# Side-chain edits to a minibinder for a DUF4376 protein

The binder covered a largely helical surface on a DUF4376 domain-containing protein from Burkholderiales, where a leucine-rich helix lay beside a second helical stretch. The binder itself had 67 residues and three helices. All structures and changes in binding came from computation, not from measurement.

Target sequence: MYRLTEAGDAVVRLADGARIPLPPTEREGFRYQRWLDEGNAPGLAPVPTREQAIAAAWDSIKAERDRRTLQGGYQAGGKWFHSDTFSRTQQIGLLLLGANVPPGTQWKTMDGSFITMTQTMAGQIFSAAAASDIAIFTVAETHRAAMVASEDPAAYDFTSGWPVVFGEEA

Starting binder: QESLEERVRRIYRGLSPEEQRVLRSTARAYAREHGDVSGFDFDDDDDDDEEELIYFMTQIVRKLLRQ

Here is the predicted structure of the unmutated complex.
């Protein structure tokens, strides 16, 4: 007895949970093909419960939130700053140095230009990064609420409403 | 004279709660990517995390000053 996977690229043998890729190309696939030739048909893929669909959709929204947070950059003072973990850590280090930021420190922005980093600018950049993160996280929670309320959470479209990322502006 | 850790603590505690969350999230991401997680608890609900965060961020600043 076999059941199709949701993607339709395999069957699961119900007796032991073994996954057999389609089209069948190995010993277990030939056993499945013989079972088909005997006049059998696999069961349909299980339909996720609403709760399972909500959990999966939330995971997808969180992934988009995190991608935008860590790869999208953020604006401060008319410039775009890298938002990856290494860049954020260096920027936090500059914030925490306070008055000890070395004079003349140069910082490369996402368009390839440089700015001279100061204590005041490090604070302004960090505040902009925090505001950007808060805005992105707020959009994610708004999508979650709308997804939970929708007729079909698995089909909920969360691609709009986000703050722009670097490269999206004209 | 203010020690580095005292400065890090003062600056951290002067941040808004939202800014503190962003800093904590960044520190966790950095620790996860670089494998430098000894002594750093990733449990968000533990109040003791603030002193661990301050210690961890102090080490990051020390590393930057030696570069």
């Amino acid at each position: 007895m076999y059941r199709l996977t949701e993607a339709g690229d395999a069957v699961v043998r119900l007796a032991d949970g073994a996954r057999i890729p389609l089209p069948p190309t190995e010993r277990e696939g030939f056993r499945y093909q013989r079972w088909l030739d005997e006049g059998n048909a696999p069961g349909l893929a299980p339909v996720p419960t609403r709760e399972q669909a909500i959990a999966a959709a939330w995971d997808s929204i969180k992934a988009e939130r995190d991608r935008r947070t860590l790869q999208g950059g953020y604006q401060a003072g008319g410039k775009w700053f890298h938002s990856d973990t290494f860049s954020r850590t260096q920027q936090i280090g500059l914030l925490l140095l306070g008055a000890n930021v070395p004079p003349g420190t140069q910082w490369k922005t996402m368009d390839g230009s440089f700015i001279t980093m100061t204590q005041t600018m490090a604070g302004q950049i960090f505040s902009a990064a925090a505001a950007s993160d808060i805005a992105i996280f707020t959009v994610a929670e708004t999508h979650r609420a709308a997804m939970v309320a929708s007729e079909d959470p698995a089909a909920y479209d969360f691609t709009s409403g986000w703050p722009v990322v670097f490269g999206e502006e004209a | 004279q203010e020690s580095l850790e005292e400065r890090v603590r003062r600056i951290y505690r002067g941040l808004s709660p939202e800014e503190q969350r962003v800093l904590r999230s960044t520190a966790r991401a950095y620790a996860r990517e670089h494998g430098d997680v000894s002594g750093f608890d990733f449990d968000d609900d533990d109040d003791d995390d603030e002193e661990e965060l301050i210690y961890f961020m102090t080490q990051i600043v020390r590393k930057l000053l030696r570069q």

Each round edited the binder and compared it with the reference, the best design up to that point.

## 1. Position 15

The edit was L to Q at position 15, a loop residue that rested against target F126. It was a predicted downgrade to binding and was dropped. The variant could not be placed reliably on the target, perhaps because a polar amide replaced a hydrophobic partner for the aromatic ring.

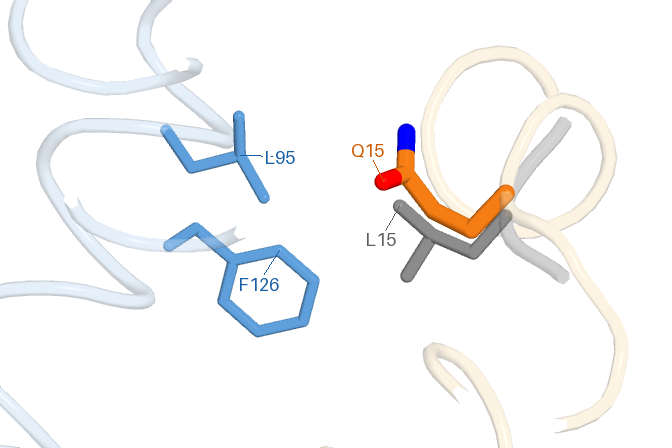
L to Q at position 15 near target L95 and F126, with the old side chain gray, the new one orange and target residues blue. Each close-up shows one of several predicted models, with close polar atoms joined by dashes; the text counts only contacts that most of the models share.

## 2. Positions 7 and 22

R to E at position 7 accompanied V to A at position 22. R7 had touched target L97, and V22 had met target F126, A130 and D133. The pair impaired predicted binding and was discarded. No dependable bound arrangement emerged, so the charge reversal and the loss of hydrophobic bulk both remained possible causes.

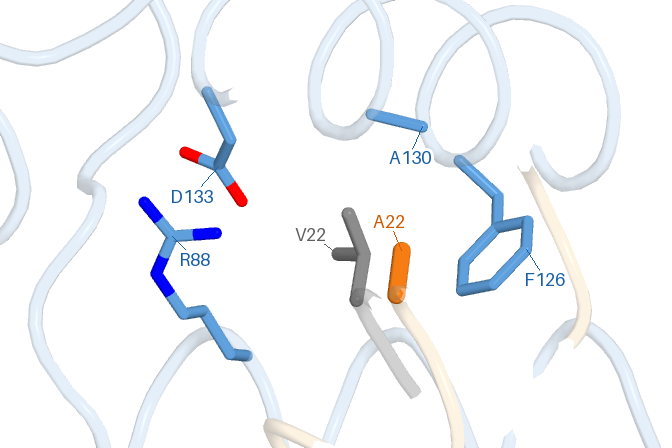
V to A at position 22, with target R88, F126, A130 and D133.

## 3. Position 25

The edit was S to R at position 25, in the second helix, where serine had no persistent target contact. Once it was introduced, the modelled interaction strengthened, and the variant became the reference. R25 formed a salt bridge with target D133 and lay against target F137, although binder L64 lost target Q90. Arginine's length and positive charge probably suited this acidic and aromatic patch.

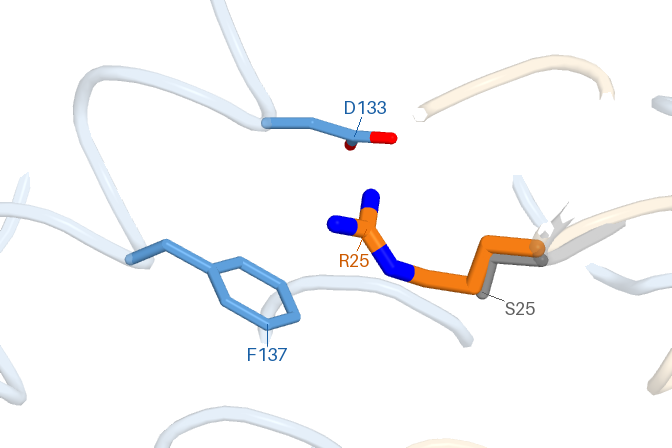
S to R at position 25, with target D133 and F137.

## 4. Positions 7 and 42

R to Q at position 7 came with F to L at position 42. R7, in the first helix, had touched target L97, while the loop residue F42 had touched target L70. Owing to these edits, the predicted complex strengthened greatly, and both were kept.

Q7 hydrogen-bonded to target N100 and to the backbone of target L96 and L97. L42 met target D66, T69 and F137, and binder L15 gained target L95. A neutral amide plausibly suited the exposed backbone at the end of the target helix, but neither edit was tested alone.

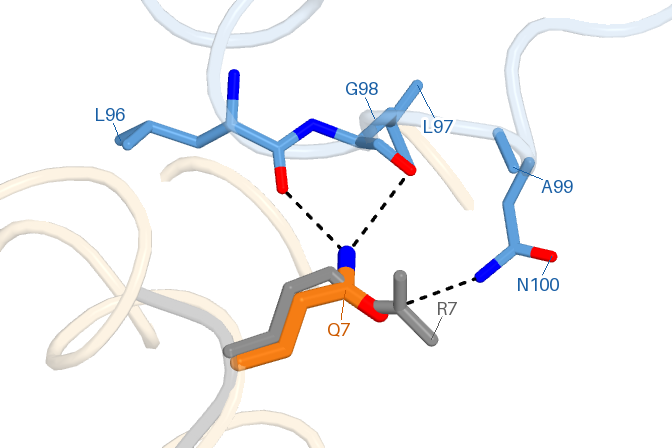
R to Q at position 7, with target L96, L97, G98, A99 and N100.

## 5. Positions 11 and 19

I to V at position 11 was paired with E to K at position 19. I11 had contacted target L96, while E19 had touched target F126 and hydrogen-bonded to target S127. The pair amounted to a downgrade in predicted binding and was not kept. Both new residues retained those partners, and K19 even preserved the hydrogen bond, so the contacts did not explain the decline.

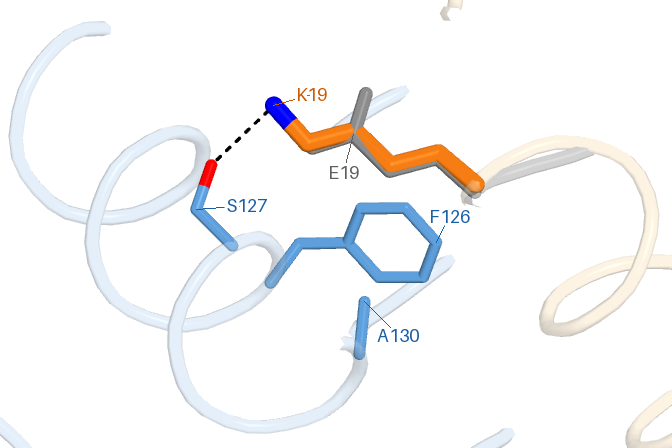
E to K at position 19, with target F126, S127 and A130.

## 6. Positions 27 and 61

The edits were A to M at position 27 and V to A at position 61. A27 had no lasting target contact, whereas V61, in the third helix, lay against target L96 and L97. Together they improved computed binding and were carried forward.

M27 reached target T89 and I92, while A61 retained only L97. Binder Y30 and L64 gained target F86 and L94, respectively, as binder L15 lost target L95 and V22 lost target F126. Methionine may have filled a gap while alanine let the third helix settle closer.

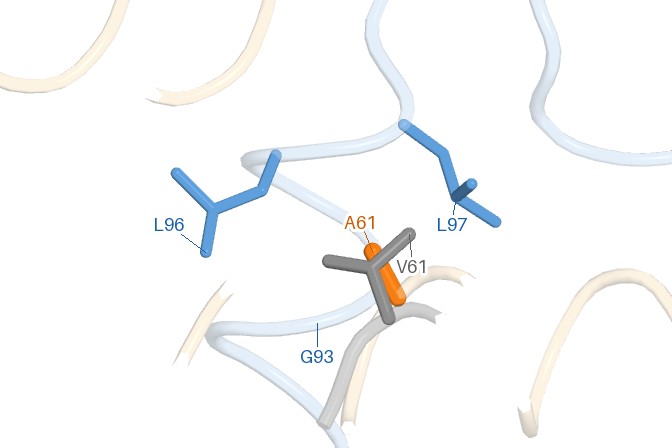
V to A at position 61, with target G93, L96 and L97.

## 7. Positions 30 and 42

Y to H at position 30 accompanied L to I at position 42. Y30 had covered target T85, F86 and T89, and L42 had touched target D66 and F137. Once both were introduced, the modelled interaction persisted about as before, and the reference stood. H30 kept only T89, and I42 had no regular partner, suggesting that the lost contacts contributed little.

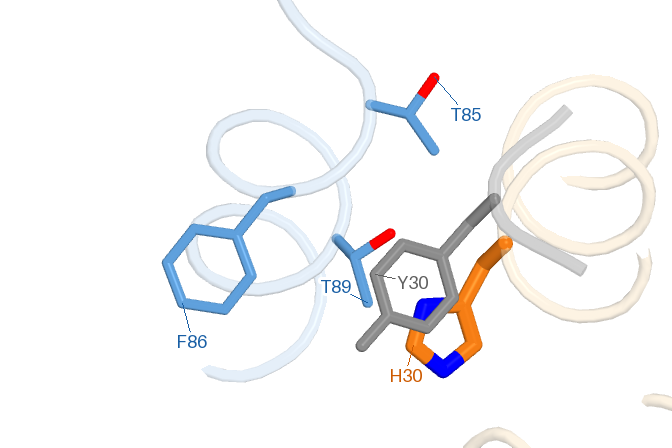
Y to H at position 30, with target T85, F86 and T89.

## 8. Positions 18 and 61

E to K at position 18 came with A to L at position 61. E18 had touched target I134, and A61 target L97. Owing to the pair, the predicted complex weakened, and neither edit was retained.

K18 still met I134, and L61 spread across target G93, L96 and L97. Binder I11 and L15 gained target L95, and E19 gained target A130, but binder Y30 lost target T85 and F86, and L42 lost target F137. The bulky leucine may have tilted the binder, though lysine could also have contributed.

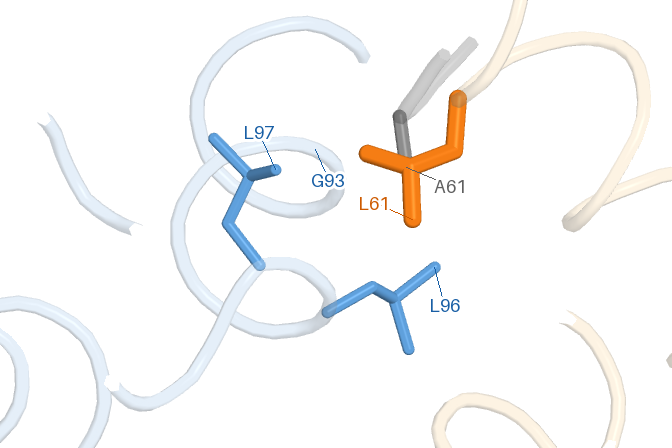
A to L at position 61, with target G93, L96 and L97.

## 9. Positions 22 and 26

The second helix received V to L at position 22 and T to A at position 26. V22 had contacted target A130 and D133, and T26 target R88 and I92. This was a large downgrade to predicted binding, and it was discarded. L22 kept valine's partners, but A26 only grazed R88 and I92, and binder L42 lost target F137. Alanine probably left a gap, although crowding by leucine was not excluded.

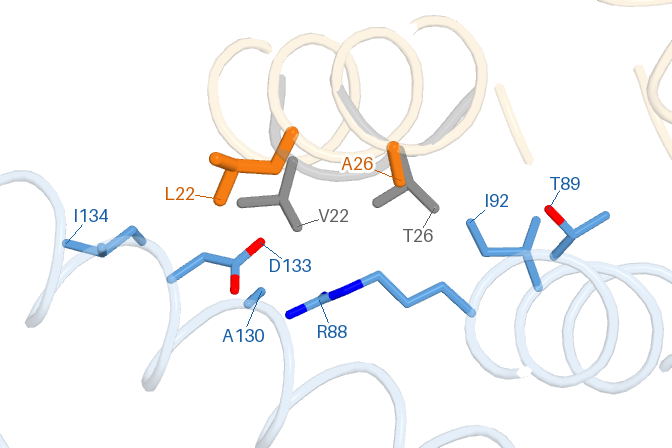
V to L at position 22 and T to A at position 26, with target R88, T89, I92, A130, D133 and I134.

## 10. Positions 23, 26 and 49

The edits were L to V at position 23, T to I at position 26 and D to G at position 49. L23 had met target I92 and F126, T26 had met target R88 and I92, and the loop residue D49 had no stable partner. The set improved predicted binding and became the reference.

V23 and I26 kept the same partners, G49 stayed free of the target, and binder E18 lost target I134. Isoleucine may have fitted the hydrophobic I92 better than threonine did, with valine making room, but no edit was isolated.

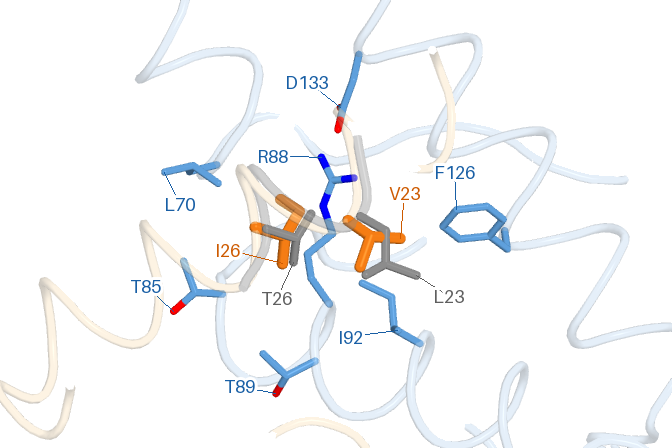
T to I at position 26 and L to V at position 23, with target residues including R88, I92 and F126.

## 11. Positions 36, 57 and 59

D to A at position 36 joined M to L at position 57 and Q to L at position 59. Only M57 had a consistent partner, target L96. With these in place, the computed interaction was essentially unaltered, and none was kept. L57 still met L96, apparently an adequate hydrophobic substitute. Binder D41 gained salt bridges to target K62 and R65, and binder E18 regained target I134, while binder M27 lost target I92.

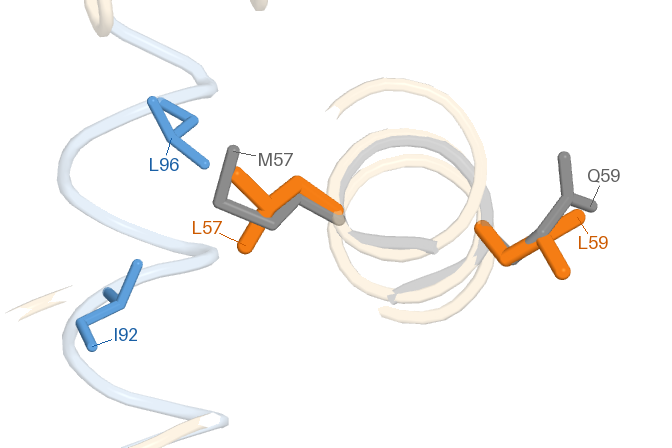
M to L at position 57 and Q to L at position 59, with target I92 and L96.

## 12. Positions 48 and 66

D to S at position 48, in a loop, accompanied R to A at position 66, in the third helix. Neither original residue engaged the target steadily. The modelled complex held much as before, and the reference remained. The replacements also stayed clear of the target, which likely made these charges dispensable.

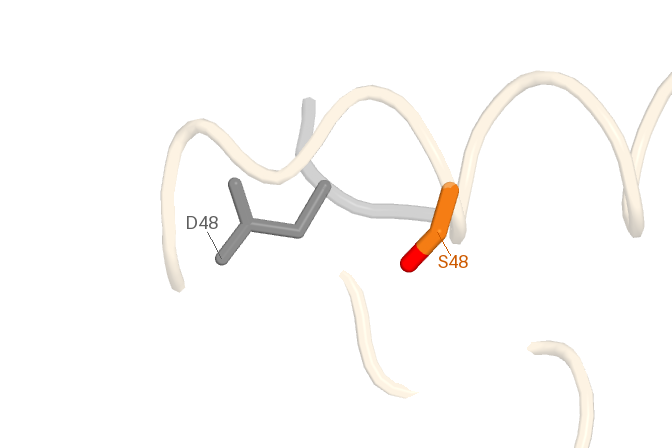
D to S at position 48, with the old binder laid onto the new pose and no target residue close enough to draw.

## 13. Positions 21 and 62

R to K at position 21 came with R to E at position 62. Neither arginine had a regular target partner. The pair was about neutral for predicted binding and was set aside. Neither replacement engaged the target, and a salt bridge from binder D41 to target K62 brought no evident benefit.

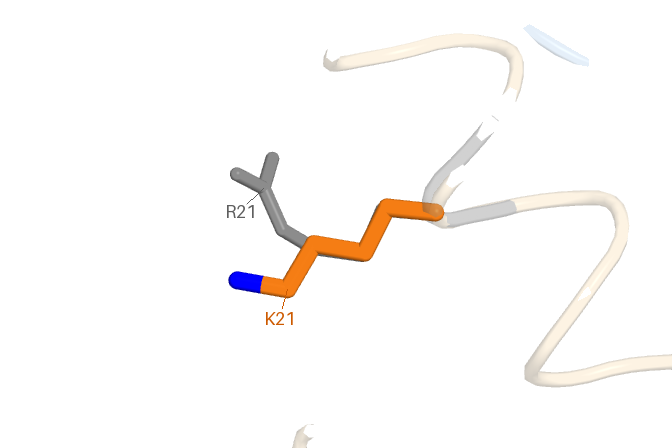
R to K at position 21, with no target residue close enough to draw.

## 14. Positions 19 and 33

The edits were E to I at position 19 and E to N at position 33. E19 had touched target F126, while E33 had leaned on target T85 and hydrogen-bonded to it. The pair sharply impaired predicted binding and was dropped. I19 kept F126, but N33 scarcely reached T85. Binder L15 lost target F126, and binder E18 gained target I134. Asparagine was probably too short for the hydrogen bond, though isoleucine may have shared responsibility.

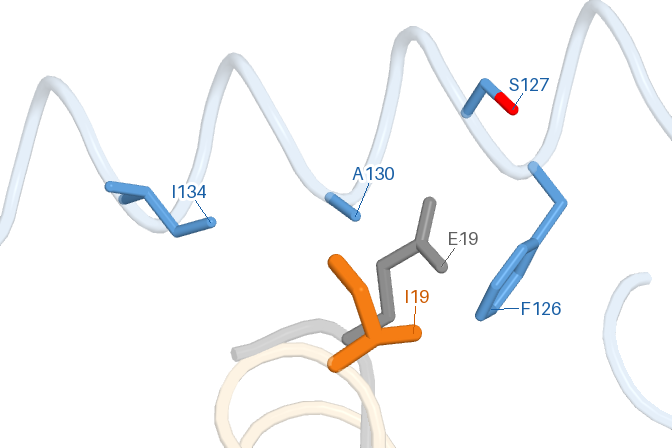
E to I at position 19, with target F126, S127, A130 and I134.

## 15. Positions 4, 62 and 63

L to M at position 4 joined R to E at position 62 and K to E at position 63. L4 had only brushed target L97, and the others had no persistent contact. Once these were introduced, the predicted interaction stayed about level, so the reference stood.

M4 settled against L97, while both glutamates stayed off the target. Binder I11 and V22 gained target L95 and I134, respectively, and binder R25 regained its salt bridge with target D133. These added contacts did not translate into a gain.

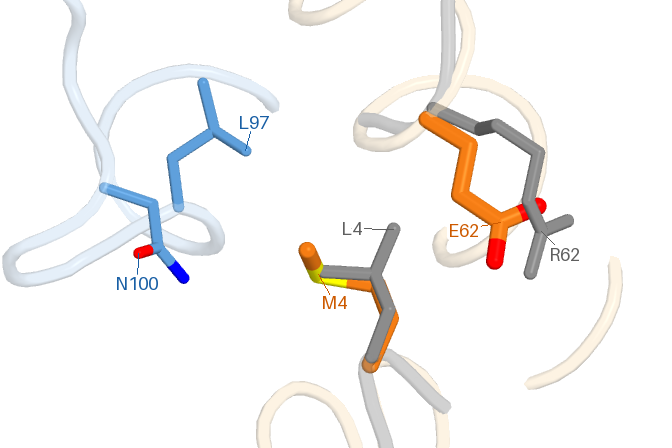
L to M at position 4 and R to E at position 62, with target L97 and N100.

## 16. Position 21

R to K at position 21, where arginine had no lasting target contact, was tried alone. The computed complex remained about as strong, and the edit was not kept. Lysine preserved the charge and likewise found no partner, consistent with a site outside the interface.

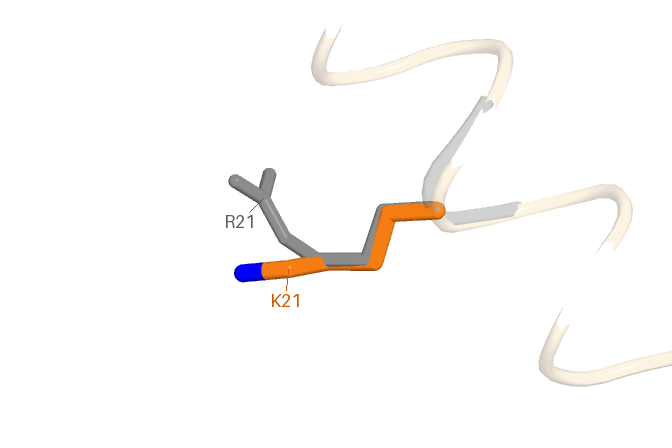
R to K at position 21, with no target residue near enough to be shown.

## 17. Positions 18 and 33

E to Y at position 18 accompanied E to G at position 33. E18 had skimmed target I134, and E33 had hydrogen-bonded to target T85. The pair was a large downgrade to modelled binding and was discarded.

Y18 lay against target A130 and I134, but G33 lost T85. Binder V37 and F40 gained target L70 and F137, respectively, while binder V22 lost target A130 and D133, and R25 lost target F137. As in round 14, losing the T85 hydrogen bond was a likely cause. Glycine may also have loosened the helix, or tyrosine displaced it.

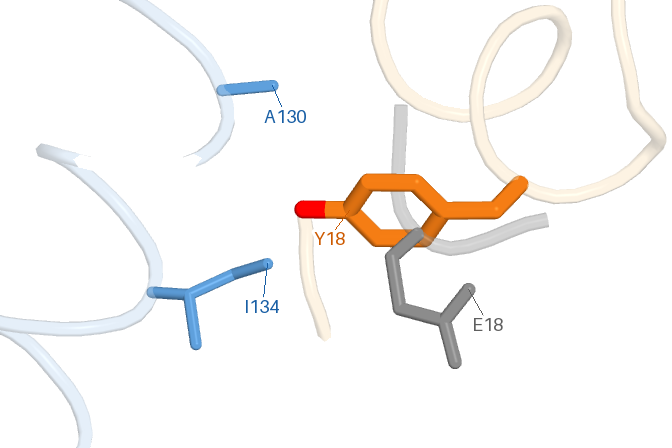
E to Y at position 18, with target A130 and I134.

## 18. Positions 4, 36 and 48

The edits were L to M at position 4, D to A at position 36 and D to S at position 48. L4 had lightly touched target L97, and neither aspartate had a steady partner. The set did not appreciably move predicted binding and was not retained. M4 again met L97, A36 and S48 stayed free, and binder D41 formed salt bridges with target K62 and R65. These peripheral contacts apparently added little.

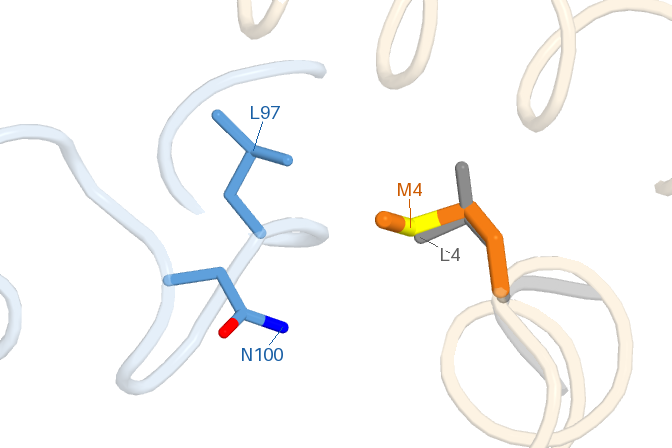
L to M at position 4, with target L97 and N100.

## The best design and what the predictions favored

The round 10 design was the best overall. It was predicted to bind far better than the start, with a confidently modelled interface, and carried Q7, V23, R25, I26, M27, L42, G49 and A61.

Final binder: QESLEEQVRRIYRGLSPEEQRVVRRIMRAYAREHGDVSGFDLDDDDDDGEEELIYFMTQIARKLLRQ

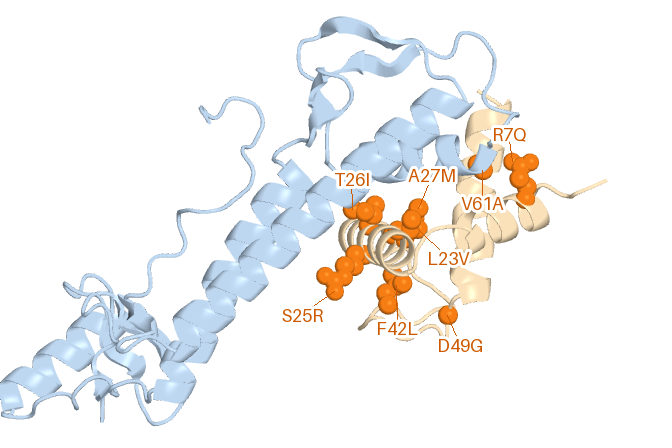
The final complex, with the target pale blue, the binder pale orange and side chains that differ from the start as orange spheres.

The predictions favored a hydrophobic center. Binder V23, I26 and M27 surrounded target I92, while binder V8, I11, M57, A61, L64 and L65 covered the target's stretch from G93 to L97. Position 15 favored leucine over glutamine beside target F126. Size appeared to matter, with isoleucine at 26, valine at 22 and alanine at 61 present in the best combination.

At the edges, the predictions favored glutamine at binder position 7 for target N100 and the nearby backbone, arginine at 25 beside target D133 and F137, and glutamate at 33 for target T85. Of the retained edits, only arginine at 25 was tested alone, and its salt bridge was not consistently present.

The clearest things to avoid were a polar amide at binder position 15 and, judging from paired edits, alanine at 26 or a shorter residue at 33. Glutamate at 7, leucine at 61 and replacements at 18, 19 and 22 also appeared only in designs predicted to be weaker. Edits at 4, 21, 36, 48, 59, 62, 63 and 66 made little predicted difference, and extra peripheral contacts alone were no sign of a better design.